# Designing an antibody against an archaeal AbrB/MazE/SpoVT protein

The target is an AbrB/MazE/SpoVT family DNA-binding domain-containing protein from a Nitrososphaeria archaeon.

Target sequence: MEQAVSEVKIGRLLKKYWRVRVPRKFREGTSEALIEIEGERWLVELDKHGRVYIPVKLRPSIEKAKTIIIRREGSTIVLKPRPY

Starting antibody Fv, numbered sequentially along each chain: VH: EVQLQESGPSLVKPSQTLSLTCSVTGDYSKYSIWSWIRKFPGNKLEYMGYILHNGSTDYHPSLKSRISITRDTSKNQHYLQLSSVTTEDTATYYCANGGLKYWGEGTLVTVSA VL: DIVLTQSPATLSVTPGDSVSLSCRASQSVYNFLHWYQQKSHESPRLLIKYASTLESGIPSRFSGSGSGTDFTLSINSVETEDFGMYFCQQDLFPPWTFGGGTKLEIK

The predicted pose of the binder on its target:
Amino acid sequence: MEQAVSEVKIGRLLKKYWRVRVPRKFREGTSEALIEIEGERWLVELDKHGRVYIPVKLRPSIEKAKTIIIRREGSTIVLKPRPY
Amino acid sequence: EVQLQESGPSLVKPSQTLSLTCSVTGDYSKYSIWSWIRKFPGNKLEYMGYILHNGSTDYHPSLKSRISITRDTSKNQHYLQLSSVTTEDTATYYCANGGLKYWGEGTLVTVSA
Amino acid sequence: DIVLTQSPATLSVTPGDSVSLSCRASQSVYNFLHWYQQKSHESPRLLIKYASTLESGIPSRFSGSGSGTDFTLSINSVETEDFGMYFCQQDLFPPWTFGGGTKLEIK
Repeated sequence: MEQAVSEVKIGRLLKKYWRVRVPRKFREGTSEALIEIEGERWLVELDKHGRVYIPVKLRPSIEKAKTIIIRREGSTIVLKPRPY
Repeated sequence: EVQLQESGPSLVKPSQTLSLTCSVTGDYSKYSIWSWIRKFPGNKLEYMGYILHNGSTDYHPSLKSRISITRDTSKNQHYLQLSSVTTEDTATYYCANGGLKYWGEGTLVTVSA
Repeated sequence: DIVLTQSPATLSVTPGDSVSLSCRASQSVYNFLHWYQQKSHESPRLLIKYASTLESGIPSRFSGSGSGTDFTLSINSVETEDFGMYFCQQDLFPPWTFGGGTKLEIK
């Protein structure tokens, strides 16, 4: 049985606005998200438009990654930067 | 960098609760996920679950009815409780950080009548 | 659960041989696949993270490749300290799972 994920590329707009839109299919019943990098997690808020703002301290790690994998974990959304 | 050490009883009777402590030294506040893993006889590893710094947990589905992971951040300690044990729970138990880079030495727990 | 299938179960070699160990995932884990070594009476040791990134302090004779569902750990010129168990592990989809392991033993 395959588990659903979404892969978001780290492109020009993301590096300009530092926001990631979470697909609608993952947002049901959630208001929080976690960004996970190398086994560490930071709680972030999901805004009413389904976007997560990337804190400044995490941006160097996001810039090094290839994409961001988004999936649901219970009632929480997890964003995992995928390294090259 | 952290160092982890498991402690607790090495022998538990069937139907009792297995209780272990993970003590962490070093940069405890740098890490946000703490994990429990066990290795069965025959070298099979099972990821049991984790606890986040905010107290939220996630458990292996096969253990969900019997497992509890808790923490005391003032002591830099995490705790594993596994209820209603059987001989199939005999294993070496490890604690680790979320990235599974730093592991405790492991503690063998034998479940036997 | 994501099943990680490792093969072979046992690999008997002479020091100096080069070997490859396989790990196959039941669905894509992208590159969220890591390799561990465990020697007798020791805790697991991280060797390779994210399929191909060598962990700091690990000898360069170890390397990893693959993505998606098929992954390989390679050891170029096995040394005597390399004998032991090798496990793959995925941390993309909970529950996080390990492969069944490959035992690398002296011939």

All structures here are modeled, so every binding effect is a prediction rather than a measurement.

## The light-chain loops

The first candidate is L:F32H (L: marks the light chain, H: the heavy chain, and target residues have no prefix). In CDR-L1, L:Phe32 rests against Ile69, Lys80 and Arg82. Computed binding goes down sharply, and the complex can no longer be modeled reliably. Histidine is smaller and more polar, so it probably makes a poor cover for isoleucine and the hydrocarbon stems of lysine and arginine.

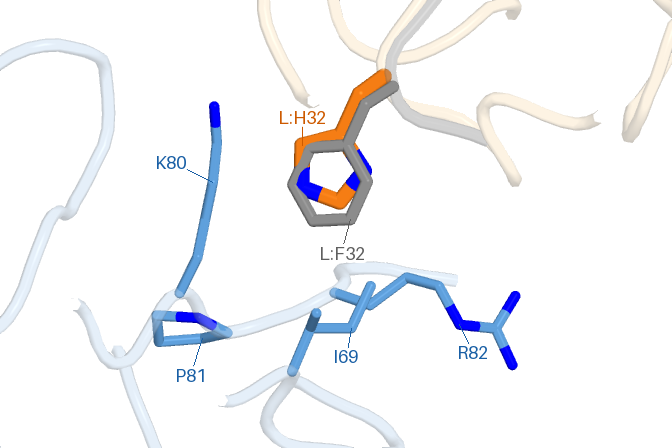
L:F32H beside Ile69, Lys80 and Arg82, with the old side chain gray, the new one orange and target residues blue. The close-ups each come from a single predicted structure, whose polar contacts are dashed; the discussion ignores those that don't recur across predictions.

L:P94I replaces a CDR-L3 proline lying against Arg71 and Glu73. This candidate ranks higher and becomes the running best. L:Ile94 still touches Glu73 and makes a backbone hydrogen bond to Gln3, while L:Asp91 gains a salt bridge with Lys80. Removing proline's ring frees the backbone, which may let the loop settle more closely.

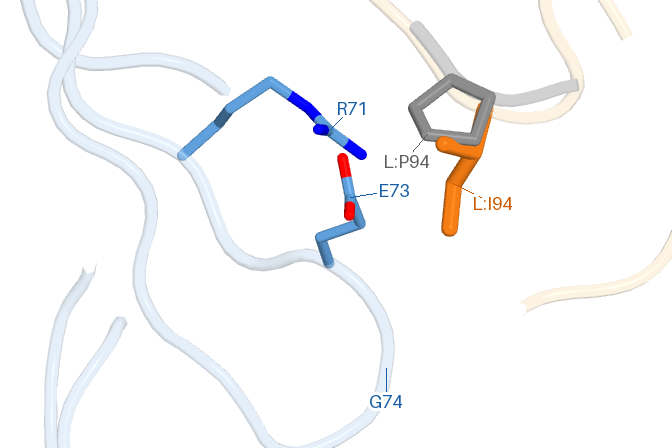
L:P94I near Arg71 and Glu73.

In CDR-L2, L:Y50L removes a tyrosine that contacts Glu38 and Pro83. The change is computed to be unfavorable. Leucine keeps only Pro83, suggesting that the longer, polar-tipped ring better suits this partly charged patch. Shifts elsewhere include a backbone hydrogen bond from H:Gly99 to Gly39 and a potentially repulsive approach of H:Asp58 to Glu73.

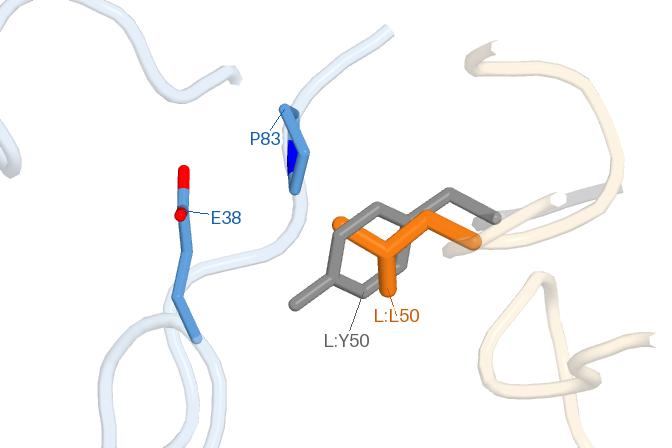
L:Y50L with Glu38 and Pro83.

## Around Arg41, Glu73 and the target's N-terminus

H:L52Y enlarges a CDR-H2 residue that only grazes Leu34 and Arg41. Computed binding is essentially unchanged, so leucine stays. The tyrosine lies against both residues and hydrogen-bonds to the Arg41 backbone, a reminder that extra contacts need not bring a predicted gain.

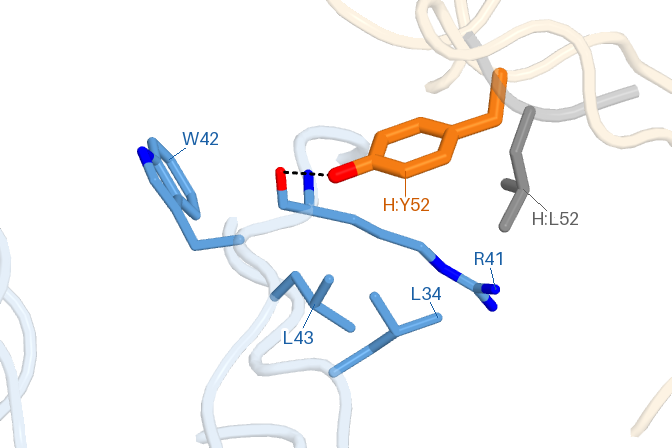
H:L52Y near Leu34, Arg41 and Trp42.

L:F93H + L:I94Q alters neighbors in CDR-L3. L:Phe93 sits on Gln3 and Val5, while L:Ile94 touches Glu73 and bonds to Gln3 through its backbone. The pair ranks lower than the running best. Histidine hydrogen-bonds to Gln3 but leaves Val5, and glutamine adds a hydrogen bond to Glu73. These bonds may not repay the cost of stripping water from polar groups, though neither change can be blamed alone.

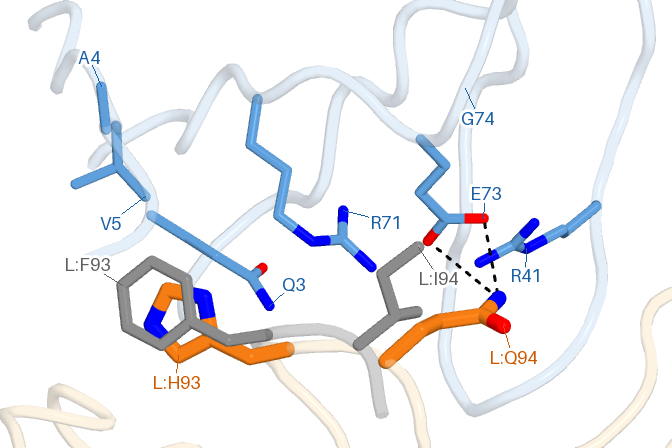
L:F93H + L:I94Q among Gln3, Val5, Arg71 and Glu73.

H:Y50H acts on the CDR-H2 tyrosine that hydrogen-bonds to both Arg41 and Glu73. Computed binding goes down. Histidine only brushes Arg41, and the L:Asp91 salt bridge to Lys80 disappears too. The shorter side chain probably cannot reach where tyrosine's hydroxyl does.

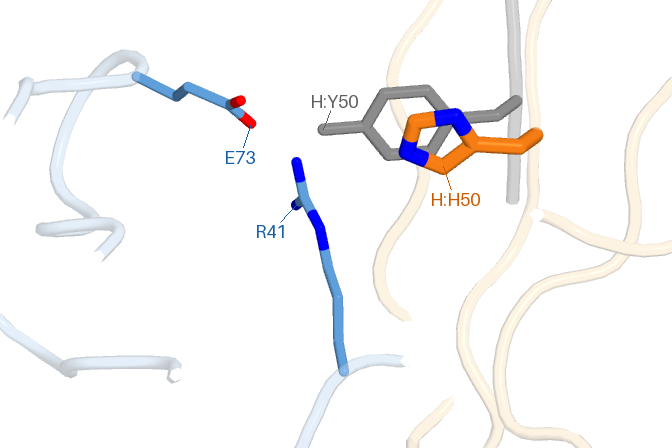
H:Y50H with Arg41 and Glu73.

L:F93W puts a larger ring in place of the phenylalanine on Gln3 and Val5. The result is computed to be unfavorable. Tryptophan keeps those contacts and adds Arg71, and H:Asn97 gains a hydrogen bond to Glu40, but the bridge to Lys80 is lost. The added bulk may nudge CDR-L3 out of position.

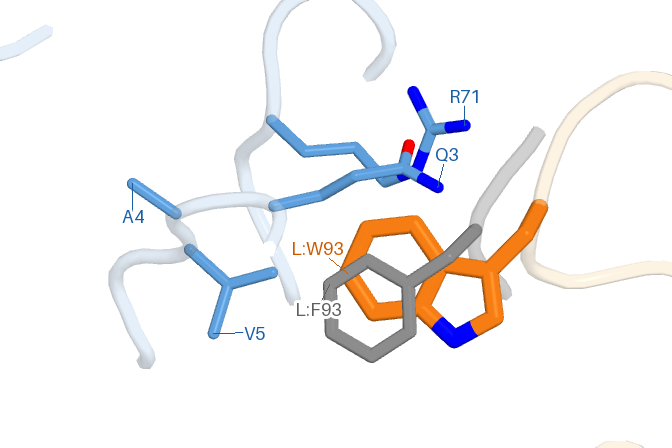
L:F93W beside Gln3, Val5 and Arg71.

L:L92I + L:F93T changes that phenylalanine along with L:Leu92, which leans on Lys80 and makes a backbone hydrogen bond to Arg71. The candidate ranks about level and is not kept. Isoleucine retains only Lys80, threonine hardly reaches Gln3 and Arg71, and the L:Asp91 bridge is lost. New heavy-chain contacts with Arg41 and Trp42 may compensate. Apparently neither the L:Phe93 ring nor that bridge is indispensable.

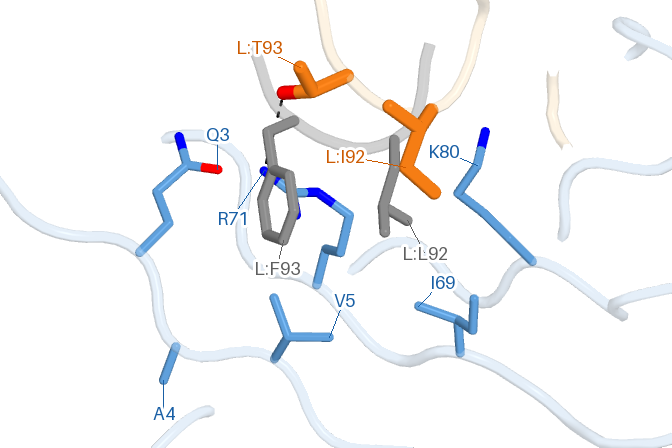
L:L92I + L:F93T near Gln3, Val5, Arg71 and Lys80.

H:Y50I + L:Q27M replaces the tyrosine bonded to Arg41 and Glu73, and a CDR-L1 glutamine that skims Met1, Glu2 and Gln3. Computed binding goes down. Methionine settles against Gln3, but isoleucine makes no lasting target contact, and H:Asp58 again nears the like-charged Glu73. Losing the tyrosine's bonds is a plausible cause, although this pair does not isolate it.

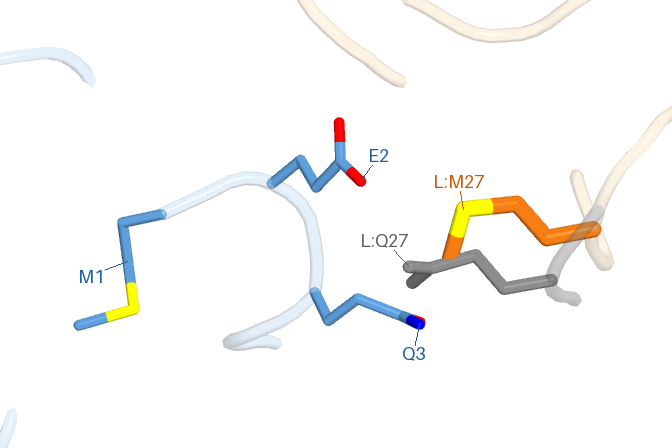
L:Q27M beside Met1, Glu2 and Gln3.

## The heavy chain and the Glu38 to Trp42 stretch

H:Y31H + H:D58N changes a CDR-H1 tyrosine resting on Glu40 and a CDR-H2 aspartate with no persistent target contact. Computed binding goes up, and both changes enter the running best. Histidine stays against Glu40 and adds a hydrogen bond to it, while asparagine lightly touches Glu73. Either the new bond or the removal of negative charge near Glu73 could be responsible.

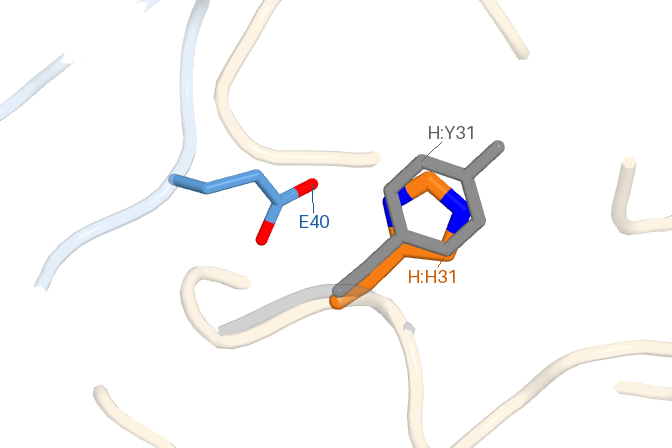
H:Y31H beside Glu40.

H:W34E swaps a CDR-H1 tryptophan that has no stable contact with the target for glutamate. It ranks higher and is carried forward. Glutamate makes no stable contact either, although the backbone bond between H:Gly99 and Gly39 appears. That bond also accompanied the unfavorable L:Y50L, so contacts alone do not explain the gain. This tryptophan normally sits in the antibody's core, so folding would need checking.

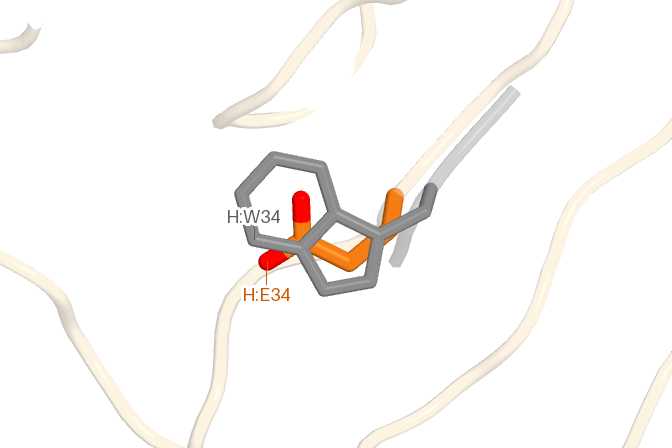
H:W34E, with no target residue close enough to be drawn.

H:Y50H + H:G98P replaces the tyrosine that now both bonds to and lies against Arg41 and Glu73, plus a CDR-H3 glycine at the edge of Glu38 and Gly39. Computed binding holds roughly steady, and the running best stands. Histidine again only grazes Arg41, while proline meets Gly39 and L:Leu92 reaches Ile69. These contacts, or the changes kept since H:Y50H was tried alone, may offset the missing tyrosine.

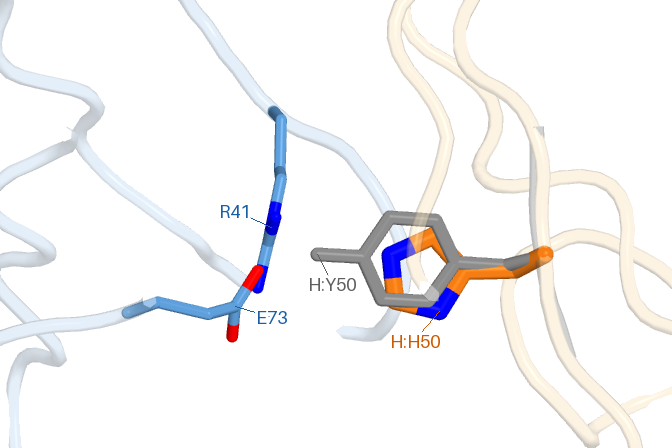
H:Y50H near Arg41 and Glu73.

## The Ile69 to Pro83 patch and the heavy-chain loops

L:N31L + L:L92F changes a CDR-L1 asparagine that touches Arg82 and hydrogen-bonds to the Pro83 backbone, and the leucine at Arg71 and Lys80. Together they are computed to be unfavorable. Phenylalanine spreads across Ile69, Arg71 and Lys80, but the new leucine merely touches Pro83. H:His31 also loses a hydrogen bond to the Arg41 backbone. Lost polar anchoring may outweigh the extra packing, though the changes are not separated.

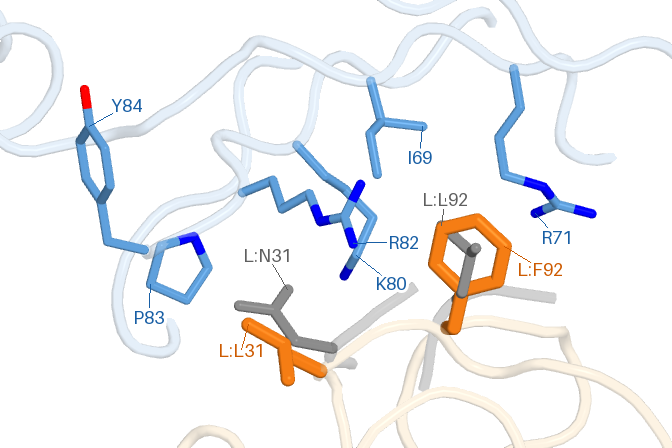
L:N31L + L:L92F among Ile69, Arg71, Lys80, Arg82 and Pro83.

H:G98A adds a methyl group to the glycine just within reach of Glu38 and Gly39. The ranking stays about the same, and glycine remains. Alanine's contacts are equally faint, suggesting spare room here.

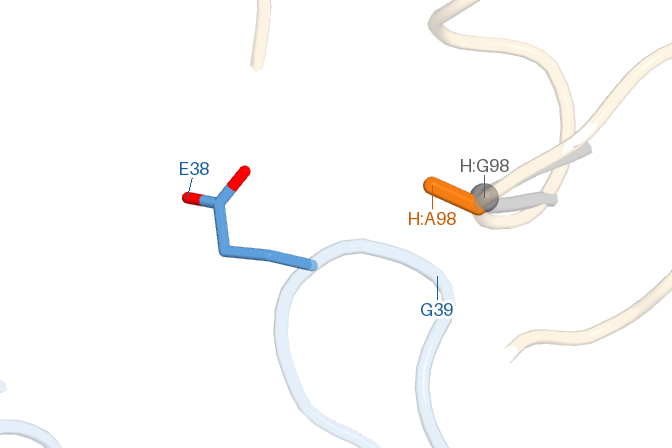
H:G98A near Glu38 and Gly39.

H:H31N replaces a histidine that now lies against Glu40 and Trp42 and bonds to the Arg41 backbone through both its backbone and its side chain. The change is computed to be neutral and is not adopted. Asparagine keeps the packing and the backbone pairing, so the lost side-chain bond probably contributes little.

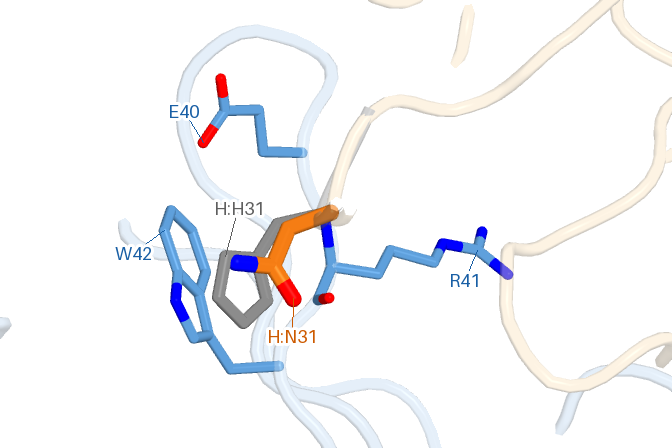
H:H31N with Glu40, Arg41 and Trp42.

H:S32F + L:L92I changes a CDR-H1 serine in faint contact with Gly39 and Glu40, and again the leucine at Arg71 and Lys80. Computed binding hardly moves, leaving the running best in place. Phenylalanine rests on Glu40, and isoleucine keeps leucine's contacts while adding Ile69. L:Tyr50 gains a hydrogen bond to Glu38, but H:Gly99 loses its bond to Gly39, so gains and losses may cancel.

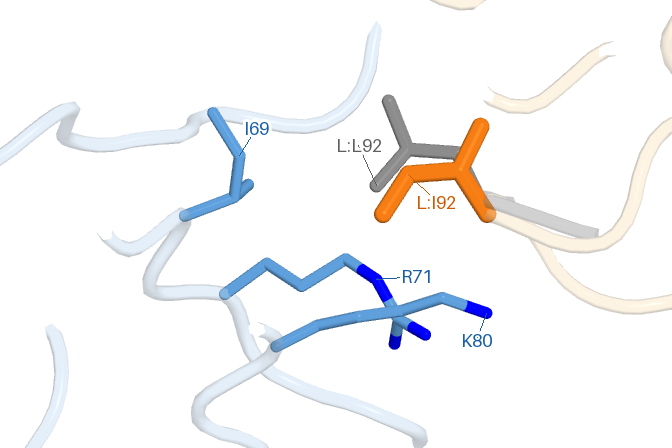
L:L92I beside Ile69, Arg71 and Lys80.

## The interface as a whole

The best design carries L:P94I + H:Y31H + H:D58N + H:W34E. It ranks far higher than the start, and its interface is modeled with confidence.

Final sequence: VH: EVQLQESGPSLVKPSQTLSLTCSVTGDYSKHSIESWIRKFPGNKLEYMGYILHNGSTNYHPSLKSRISITRDTSKNQHYLQLSSVTTEDTATYYCANGGLKYWGEGTLVTVSA VL: DIVLTQSPATLSVTPGDSVSLSCRASQSVYNFLHWYQQKSHESPRLLIKYASTLESGIPSRFSGSGSGTDFTLSINSVETEDFGMYFCQQDLFIPWTFGGGTKLEIK

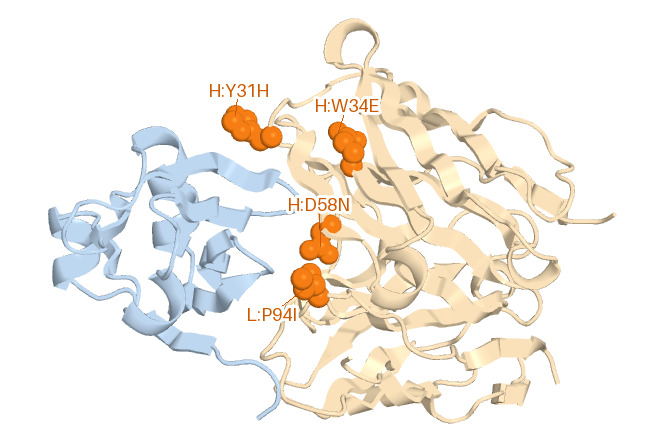
The final complex, with the target pale blue, the binder pale orange and side chains that differ from the start as orange spheres.

The predictions favor aromatic light-chain residues over the surface running from Ile69 to Pro83. L:Phe32 is the most sensitive position tried, and L:Tyr50 outperforms leucine at Pro83. L:Tyr30, never varied, covers Val5, Glu7, Ile69 and Arg82. The models also retain L:Asn31 bonded to the Pro83 backbone, and salt bridges from L:Lys49 to Glu38 and L:Asp91 to Lys80. In CDR-L3, they favor isoleucine over proline at L:94 and tolerate leucine or isoleucine at L:92.

On the heavy chain, the predictions favor a long hydrogen-bonding side chain at H:50, where tyrosine spans Arg41 and Glu73, although one combination absorbs its loss. A compact polar residue, histidine or asparagine, suits H:31 alongside neutral H:Asn58, while backbone bonds hold Gly39 and Arg41. Glutamate is favored at H:34 for unclear reasons.

The changes to avoid, on these predictions, are histidine at L:32, tryptophan at L:93, and shortening either Tyr50 on its own. Making L:93 and L:94 polar together, or adding hydrophobic character at L:31 and L:92 together, is also disfavored. Extra bulk at H:52 or H:98 brings no clear computed gain.